Side-chain substitutions in a minibinder against a SpoU methyltransferase domain

The target is a tRNA/rRNA methyltransferase SpoU type domain-containing protein.

Target sequence: MRKLKTIEMTRLSIEAFKAAQKLPLVVVLDNVRSLYNVGSVFRSGDAFRIEALYLCGITATPPHAEIHKTALGGEDSVAWQYFSSAETAVETLQRNGYFVYAVEQVEGSCKLQKLNLHTETPAKGYAVVLGNEVKGVQQSVVDLCDGCLEIPQLGTKHSLNVSTTAGIVMWEFARQLLL

Starting binder sequence: QDLLERIRNGEAYIVFRRARRETLKFLAEEGRNVSAFQTPEGFAVFAELFARRDAGMSEAEYLAELRRYAQ

In silico complex, binder last:
């Protein structure tokens, strides 16, 4: 097996990215505190060509130097929009025909490995809500969502870093819908 | 069919969302597992049954299908 050199790997320009077919996935950040987490989510969103990133409540927005440190320009390619609350963002998505998941440890949640997106559905696309580093996704936001996704935890902890969660979820949606 | 398209376009959003939330709450209060409806597949099944009721499916048959799916 041989590693590819940088010049052998294809990369989109920002203009080509904006014109390309998107993963029909919107990621909603509900009061995410860390600028590094926000930037990391932008970078993963770029890698998987997500439709948009919704930044809610206390979640910081571009431009910001600390966001750039981990986003590395993904904040210039990935579409994003600010909402004063995650509730408003979720309701907007639902009104526009999106199926919205909360990503949380919830009784009756769908385990991520059992997710099936290859169905006939009235949904135009999907959204996932990721929560605050300390509090997770608020119960009021969970109650508004159409379903819940859970990443099974097999170790000594009950949760993952929000940017790690985002990357795992985006990969699974991309695997089923683009790849 | 026409109702499904109106749901997709948001034209019946409030009516459909309220009915779904109330119905899932009702089924859960009966002790049923509603998690099957909280997936894209289950959402589509609910939307189809909801549209069939509007098109003349009896209320008894509608509830029987929902209960069968929820188990």
């Amino acid at each position: 097996m041989r590693k590819l050199k940088t010049i052998e790997m294809t990369r989109l320009s920002i203009e080509a990215f904006k014109a390309a077919q998107k993963l029909p996935l919107v990621v909603v950040l509900d009061n995410v505190r860390s600028l590094y987490n926000v930037g990391s989510v932008f970078r993963s969103g770029d890698a998987f060509r997500i439709e948009a990133l919704y930044l809610c409540g206390i979640t910081a927005t571009p431009p910001h130097a600390e966001i750039h440190k981990t986003a590395l320009g993904g904040e210039d390619s990935v579409a994003w929009q600010y909402f004063s609350s995650a509730e408003t963002a979720v309701e907007t998505l639902q009104r526009n025909g999106y199926f919205v998941y909360a990503v949380e440890q919830v009784e009756g949640s769908c385990k991520l490995q059992k997710l099936n997106l290859h169905t006939e559905t009235p949904a135009k696309g999907y959204a996932v809500v990721l929560g605050n580093e300390v509090k997770g996704v608020q119960q009021s936001v969970v109650d508004l969502c159409d379903g819940c996704l859970e990443i099974p935890q097999l170790g000594t902890k009950h949760s993952l870093n929000v940017s790690t969660t985002a990357g795992i979820v985006m990969w699974e949606f991309a695997r089923q819908l683009l790849l | 069919q026409d109702l499904l398209e109106r749901i997709r376009n948001g034209e019946a959003y409030i009516v459909f969302r309220r009915a779904r939330r109330e119905t899932l709450k009702f089924l859960a209060e009966e002790g049923r597992n509603v998690s099957a409806f909280q997936t894209p597949e289950g959402f589509a099944v609910f939307a189809e049954l909801f549209a069939r009721r509007d098109a003349g499916m009896s209320e008894a048959e509608y509830l029987a299908e929902l209960r069968r799916y929820a188990q």

All structures and effects on binding described here are computed predictions, not measurements.

In the starting binder, Ser35 lies against target Gly108 and Glu41 against target Thr119. What do Ser35Leu and Glu41Gln do together?

Result: Predicted affinity is lower, and the starting design remains the parent sequence. The variant cannot be placed reliably on the target, so no contacts explain the loss.

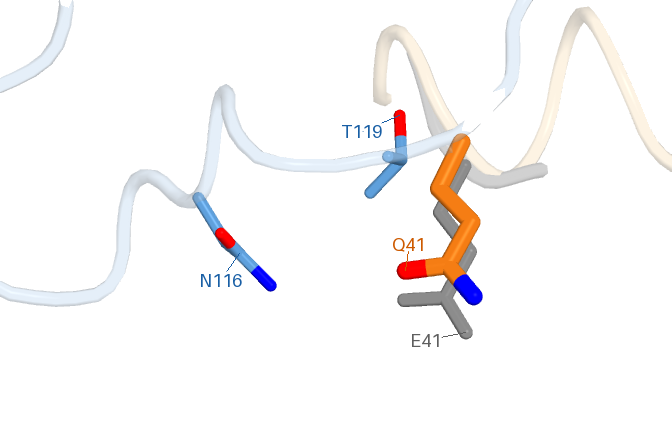
Glu41Gln near target Asn116 and Thr119, overlaid on the parent's pose, with the old side chain gray, the new one orange and target residues blue. Dashes in these pictures mark polar contacts in a single prediction; a bond that most other predictions lack is treated as absent in the text.

Binder Arg20 forms a salt bridge with target Asp146 and a hydrogen bond to its backbone. What if Arg20Tyr joins Ser35Leu and Glu41Gln?

Result: Predicted affinity is much higher, and all three substitutions enter the parent sequence. The binder shifts: Tyr20 only grazes target Phe99 and Asp146, Leu35 meets target Gly108, and Gln41 hydrogen-bonds to the backbone of target Asn116. Binder Tyr13 trades target Gln94 for Gly97, while binder Ile14 and Phe16 gain contacts with target Arg95 and Pro122, respectively. Only Arg20Tyr separates this variant from the previous one, so it makes the difference in this background, perhaps by letting the binder settle into a better fit.

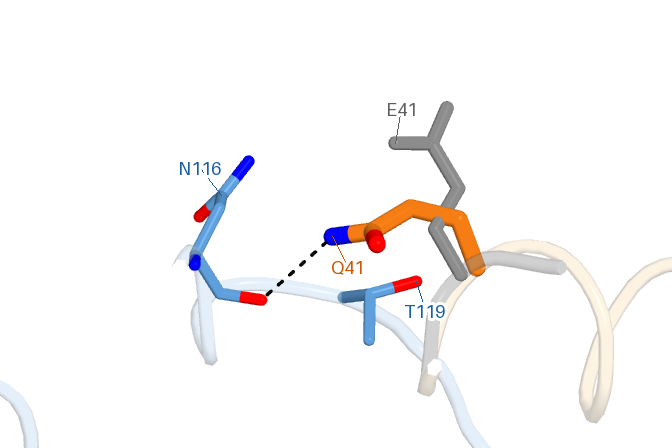
Glu41Gln beside target Asn116 and Thr119.

Binder Arg8 rests on target Pro122, and binder Ile14 on target Arg95. How does a variant with Arg8Asn and Ile14Phe fare?

Result: It has much lower predicted affinity and no dependable pose, so it is dropped. Asparagine may be too short to reach the target loop, or phenylalanine too bulky for its site.

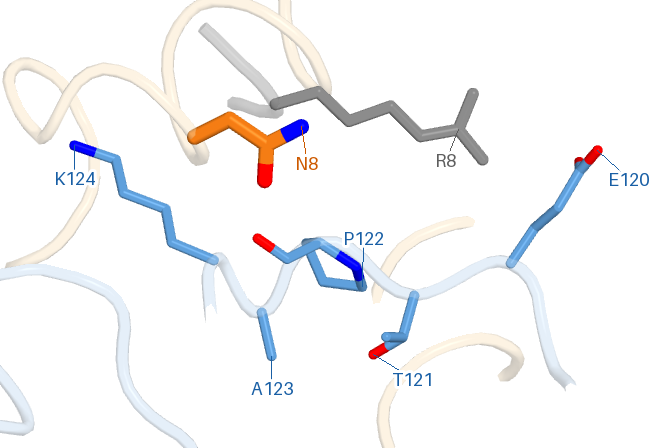
Arg8Asn beside target residues Glu120 through Lys124.

Binder Arg8 and Ala47 both touch target Pro122, while binder Ala44 touches target Thr121. What follows from Arg8Pro, Ala44Leu and Ala47Ser?

Result: The parent sequence stays, as predicted affinity is much lower and the placement uncertain. Proline could disrupt the first helix, and larger or more polar replacements for the alanines could spoil a close fit.

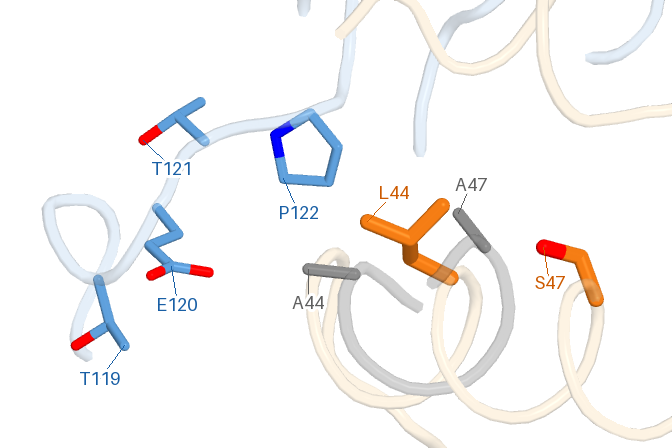
Ala44Leu and Ala47Ser with target Thr119, Glu120, Thr121 and Pro122.

On the binder's second helix, Tyr13 contacts target Gly97 and Pro122, and Phe16 contacts the same proline. What is the effect of Tyr13Ser with Phe16Tyr?

Result: Predicted affinity is far lower, no clear binding mode emerges, and neither substitution is kept. Aromatic rings pack well against proline, so losing one is a plausible cause, though the added hydroxyl at position 16 may also matter.

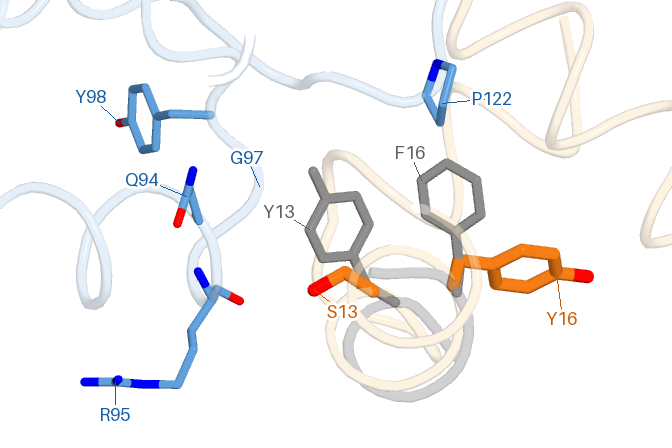
Tyr13Ser and Phe16Tyr overlaid on the parent's pose, near target Gln94, Gly97 and Pro122.

Binder Arg17 leans on target Gln94 and forms a salt bridge with Asp146, while binder Gln38 brushes target Phe99, Asp146 and Gly147. What happens with Arg17Lys and Gln38Lys?

Result: This variant is set aside with much lower predicted affinity and an unresolved pose. Lysine retains the charge at position 17, suggesting that charge alone is insufficient there or that position 38 tolerates lysine poorly.

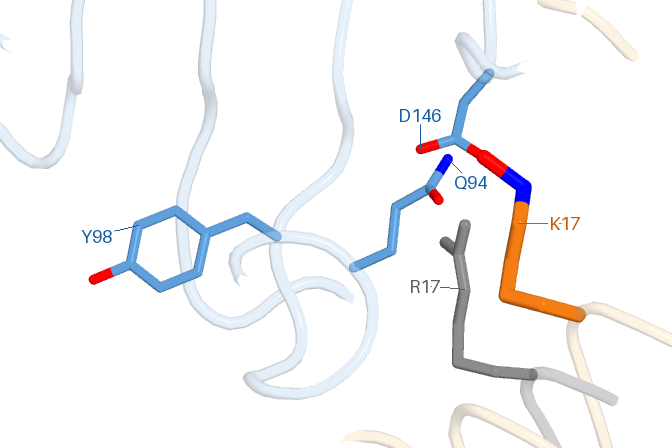
Arg17Lys near target Gln94, Tyr98 and Asp146.

Neither Arg53 in the binder's third helix nor Ala64 in its fourth has a lasting contact with the target. What comes of Arg53Lys and Ala64Arg?

Result: Predicted affinity is higher, and both join the parent sequence. The new residues make no consistent target contact either, so contacts do not explain the gain.

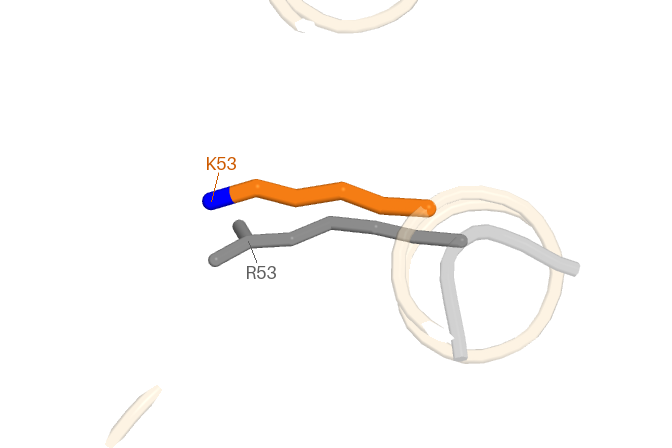
Arg53Lys, with no target residue close enough to draw.

Binder Ile7 sits against target Pro122, and binder Arg17 still engages target Gln94 and Asp146. How do Ile7Val and Arg17Tyr change the prediction?

Result: Predicted affinity is much lower, with no trustworthy pose, and the pair is discarded. Valine may leave a gap beside the proline, and tyrosine gives up a salt bridge, but this variant cannot separate the two effects.

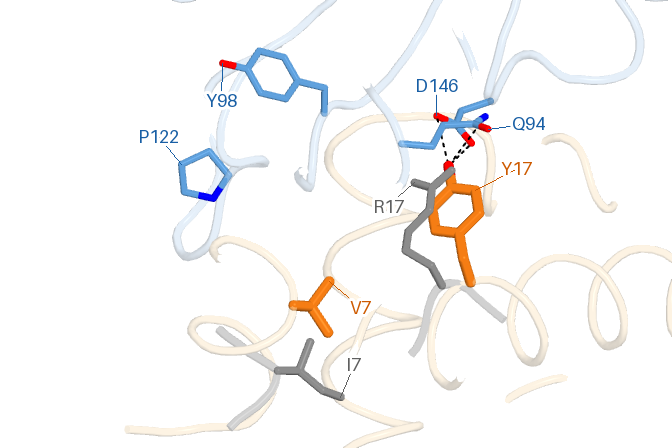
Arg17Tyr and Ile7Val with target Gln94, Tyr98, Pro122 and Asp146.

Binder Pro40 nestles against target Phe99, Tyr101 and Tyr126, and binder Tyr13 against target Gly97 and Pro122. What do Tyr13Glu and Pro40Glu do?

Result: Predicted affinity is lower, leaving the parent sequence unchanged. The binder adopts a different pose, in which Glu40 touches target Ala19 and Glu13 has no stable partner. Charged carboxylates probably suit the original, largely nonpolar contacts poorly.

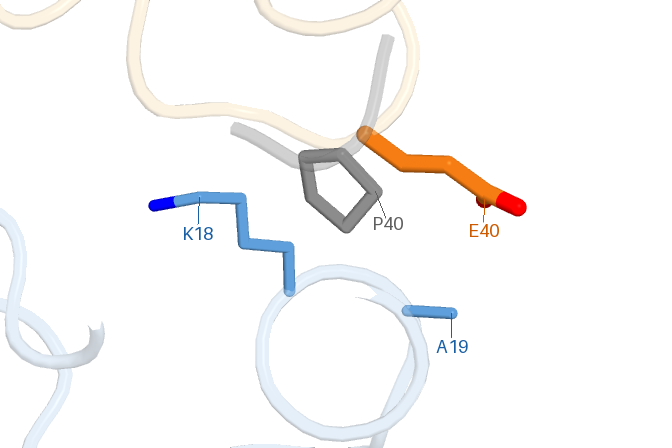
Pro40Glu near target Lys18 and Ala19, with the parent binder overlaid on the new pose.

Binder Gln41 hydrogen-bonds to the backbone of target Asn116 and touches Thr119, while binder Ile7 and Ala44 meet target Pro122 and Thr121, respectively. What about Ile7His, Gln41Met and Ala44Arg?

Result: None is retained, since predicted affinity is far lower and the complex is poorly defined. Methionine cannot replace the amide's hydrogen bond, histidine is more polar than isoleucine, and arginine needs much more room than alanine. Any of these could contribute.

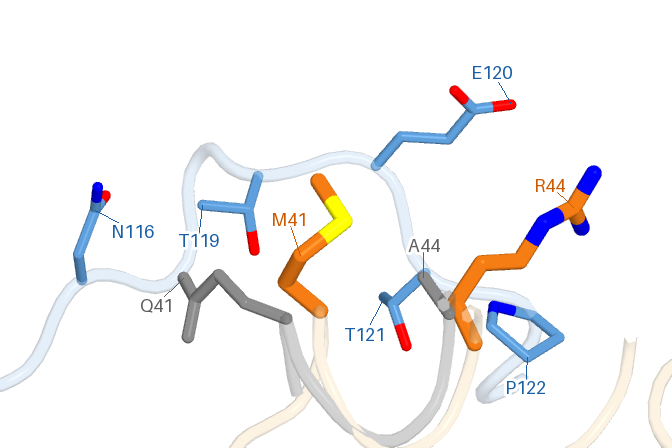
Ala44Arg and Gln41Met near target Asn116, Thr119 and Thr121.

Binder Leu35 touches target Gly108, and binder Arg17 contacts target Gln94 and Asp146. How does Arg17Phe perform alongside the reversion Leu35Ser?

Result: Much lower predicted affinity rules the variant out, and its position on the target is uncertain. Phenylalanine offers the aspartate no polar partner and serine provides less packing surface, either of which might be responsible.

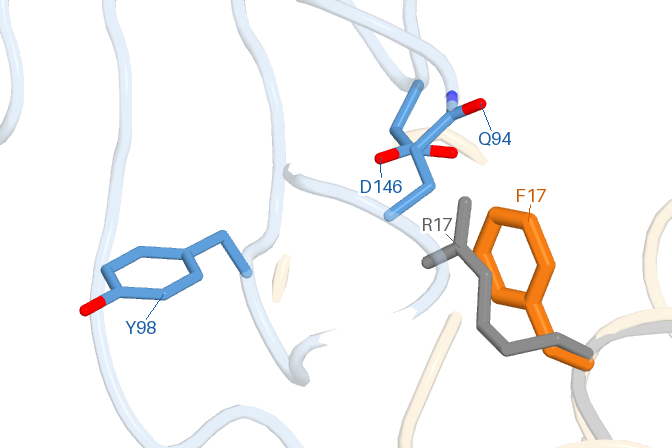
Arg17Phe overlaid on the parent's pose, near target Gln94, Tyr98 and Asp146.

Binder Gln38 skims target Phe99, Asp146 and Gly147, while binder Gln41 reaches target Asn116 and Thr119. What is expected from Gln38Val and Gln41Asn?

Result: Predicted affinity is much lower, without a settled pose, so the parent sequence stands. The shorter asparagine may fail to reach the target backbone, or branched valine may strain the binder's loop.

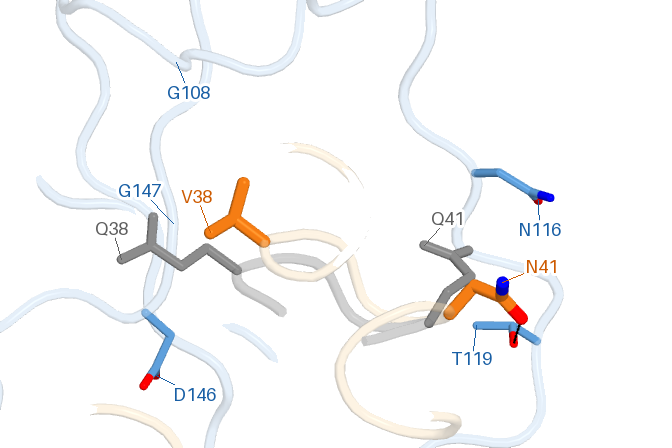
Gln38Val and Gln41Asn with target Asn116, Thr119, Asp146 and Gly147.

Binder Tyr20 lightly contacts target Phe99 and Asp146, and binder Pro40 lies against target Phe99, Tyr101 and Tyr126. Where do Tyr20Arg and Pro40Met lead?

Result: They give far lower predicted affinity and no reliable placement, and are not adopted. This agrees with the earlier advantage of tyrosine over arginine at position 20, although flexible methionine may also fit the aromatic patch less well than compact proline.

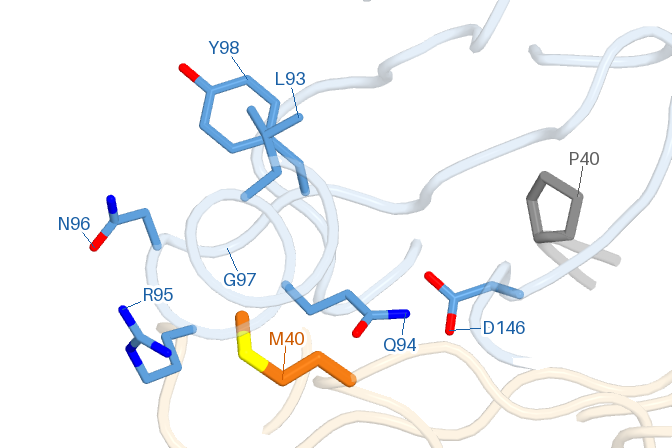
Pro40Met overlaid on the parent's pose, with target Leu93 through Tyr98 and Asp146.

Binder Phe43 contacts target Phe99, Pro122 and Ala123. Binder Tyr13 touches target Gly97 and Pro122, and binder Gln41 meets target Asn116 and Thr119. What happens with Tyr13Asp, Gln41Ala and Phe43Asn?

Result: Predicted affinity is much lower, and the variant, which lacks a clear pose, is dropped. Removing two rings and a hydrogen-bonding amide at once probably strips away too much of the interface.

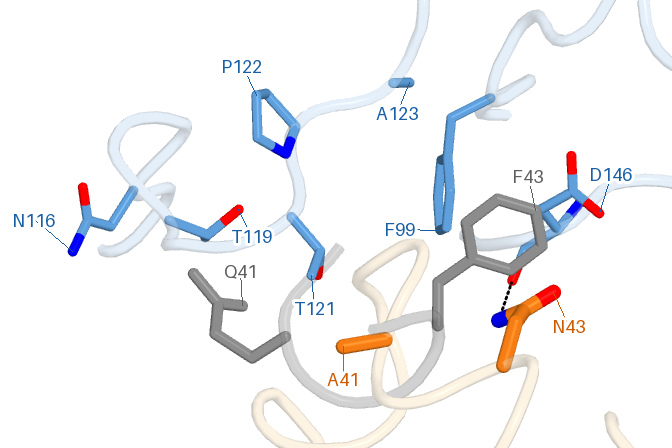
Phe43Asn and Gln41Ala near target Phe99, Asn116, Thr119, Pro122 and Ala123.

Binder Arg17 touches target Gln94 and pairs with Asp146, whereas binder Ala28 has no regular target contact. What does Arg17Tyr do in combination with Ala28Arg?

Result: Predicted affinity is higher, and this becomes the parent sequence. Tyr17 both packs against and hydrogen-bonds to target Gln94 and Asp146, while Arg28 makes no lasting contact. Binder Arg21 gains hydrogen bonds to the backbone of target Asp143, Leu144 and Cys145. This network plausibly explains the gain, though neither substitution is tested alone. It also suggests that Ile7Val contributed to the earlier loss with Arg17Tyr.

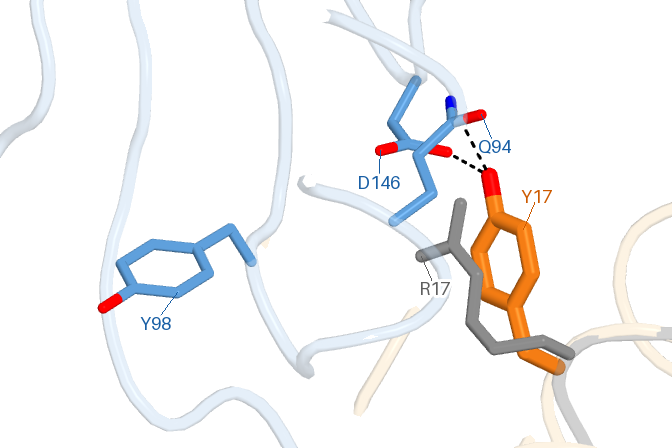
Arg17Tyr beside target Gln94, Tyr98 and Asp146.

Besides those backbone bonds, binder Arg21 forms a salt bridge with target Asp146. Binder Tyr17 holds target Gln94 and Asp146, and binder Phe43 meets target Phe99, Pro122 and Ala123. How do Tyr17Arg, Arg21Lys and Phe43Tyr fare?

Result: Predicted affinity is much lower, so none is carried forward. Arg17 regains its former contacts and Tyr43 keeps those of phenylalanine, but Lys21 has no persistent partner. The likeliest cause is the lost hydrogen-bond network, since lysine's single amine cannot span several acceptors as arginine's guanidinium can.

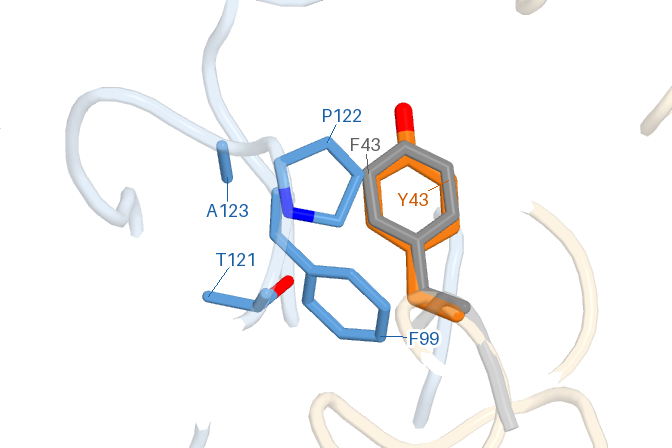
Phe43Tyr with target Phe99, Thr121, Pro122 and Ala123.

Binder Glu11 has no consistent target contact, binder Tyr17 bonds to target Gln94 and Asp146, and binder Gln38 grazes target Phe99 and Cys145 through Gly147. What is the effect of Glu11Asp, Tyr17His and Gln38Tyr?

Result: The parent sequence is kept, because predicted affinity is far lower and the pose is unresolved. Histidine may not reach both of tyrosine's partners, or a ring at position 38 may crowd the interface.

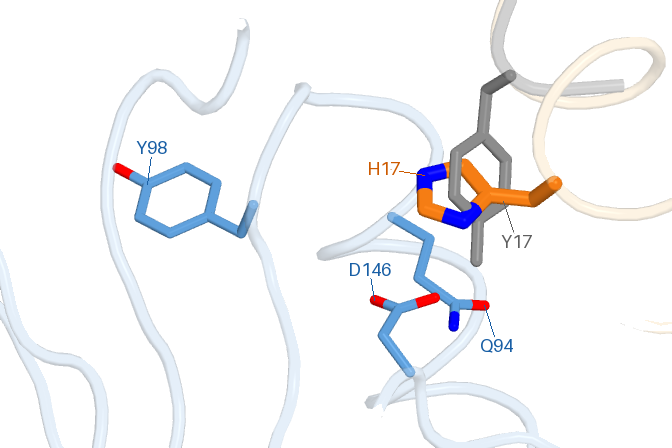
Tyr17His near target Gln94, Tyr98 and Asp146.

The best design overall carries Arg17Tyr, Arg20Tyr, Ala28Arg, Ser35Leu, Glu41Gln, Arg53Lys and Ala64Arg. Its predicted affinity is much higher than that of the starting binder, and its interface is modelled with confidence.

Final binder sequence: QDLLERIRNGEAYIVFYRAYRETLKFLREEGRNVLAFQTPQGFAVFAELFARKDAGMSEAEYLRELRRYAQ

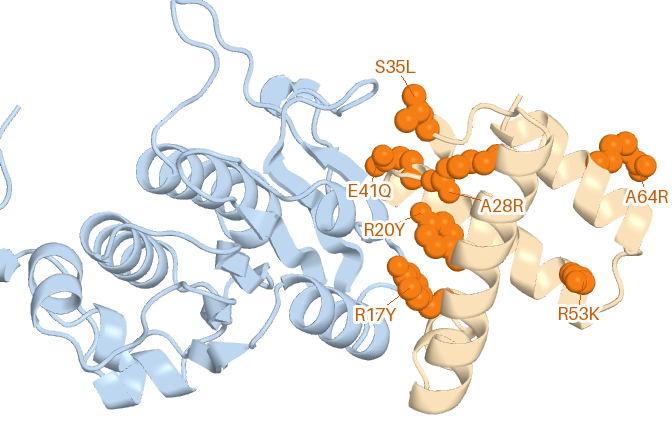
The final complex, with the target pale blue, the binder pale orange and side chains that differ from the start as orange spheres.

The predictions favor a binder that surrounds target Thr121 and Pro122 with aliphatic Leu4 and Ile7, aromatic Tyr13, Phe16 and Phe43, and small Ala44 and Ala47, while its Arg8 hydrogen-bonds to that loop's backbone. They also favor compact Pro40 against target Phe99 and Tyr101, with Leu35 beside target Gly108. The preferred polar contacts come from binder Tyr17 to target Gln94 and Asp146, binder Arg21 to target Asp143 through Asp146, and binder Gln41 to target Asn116 and Thr119. At binder position 20, tyrosine is favored over arginine alongside Leu35 and Gln41, even at the cost of a salt bridge.

The predictions argue against acidic or small polar residues at binder position 13, bulk at 44, lysine at 21, and replacing Ile7, Arg8, Gln38, Pro40 or Gln41. Because these substitutions come in combinations, each individual warning is an inference.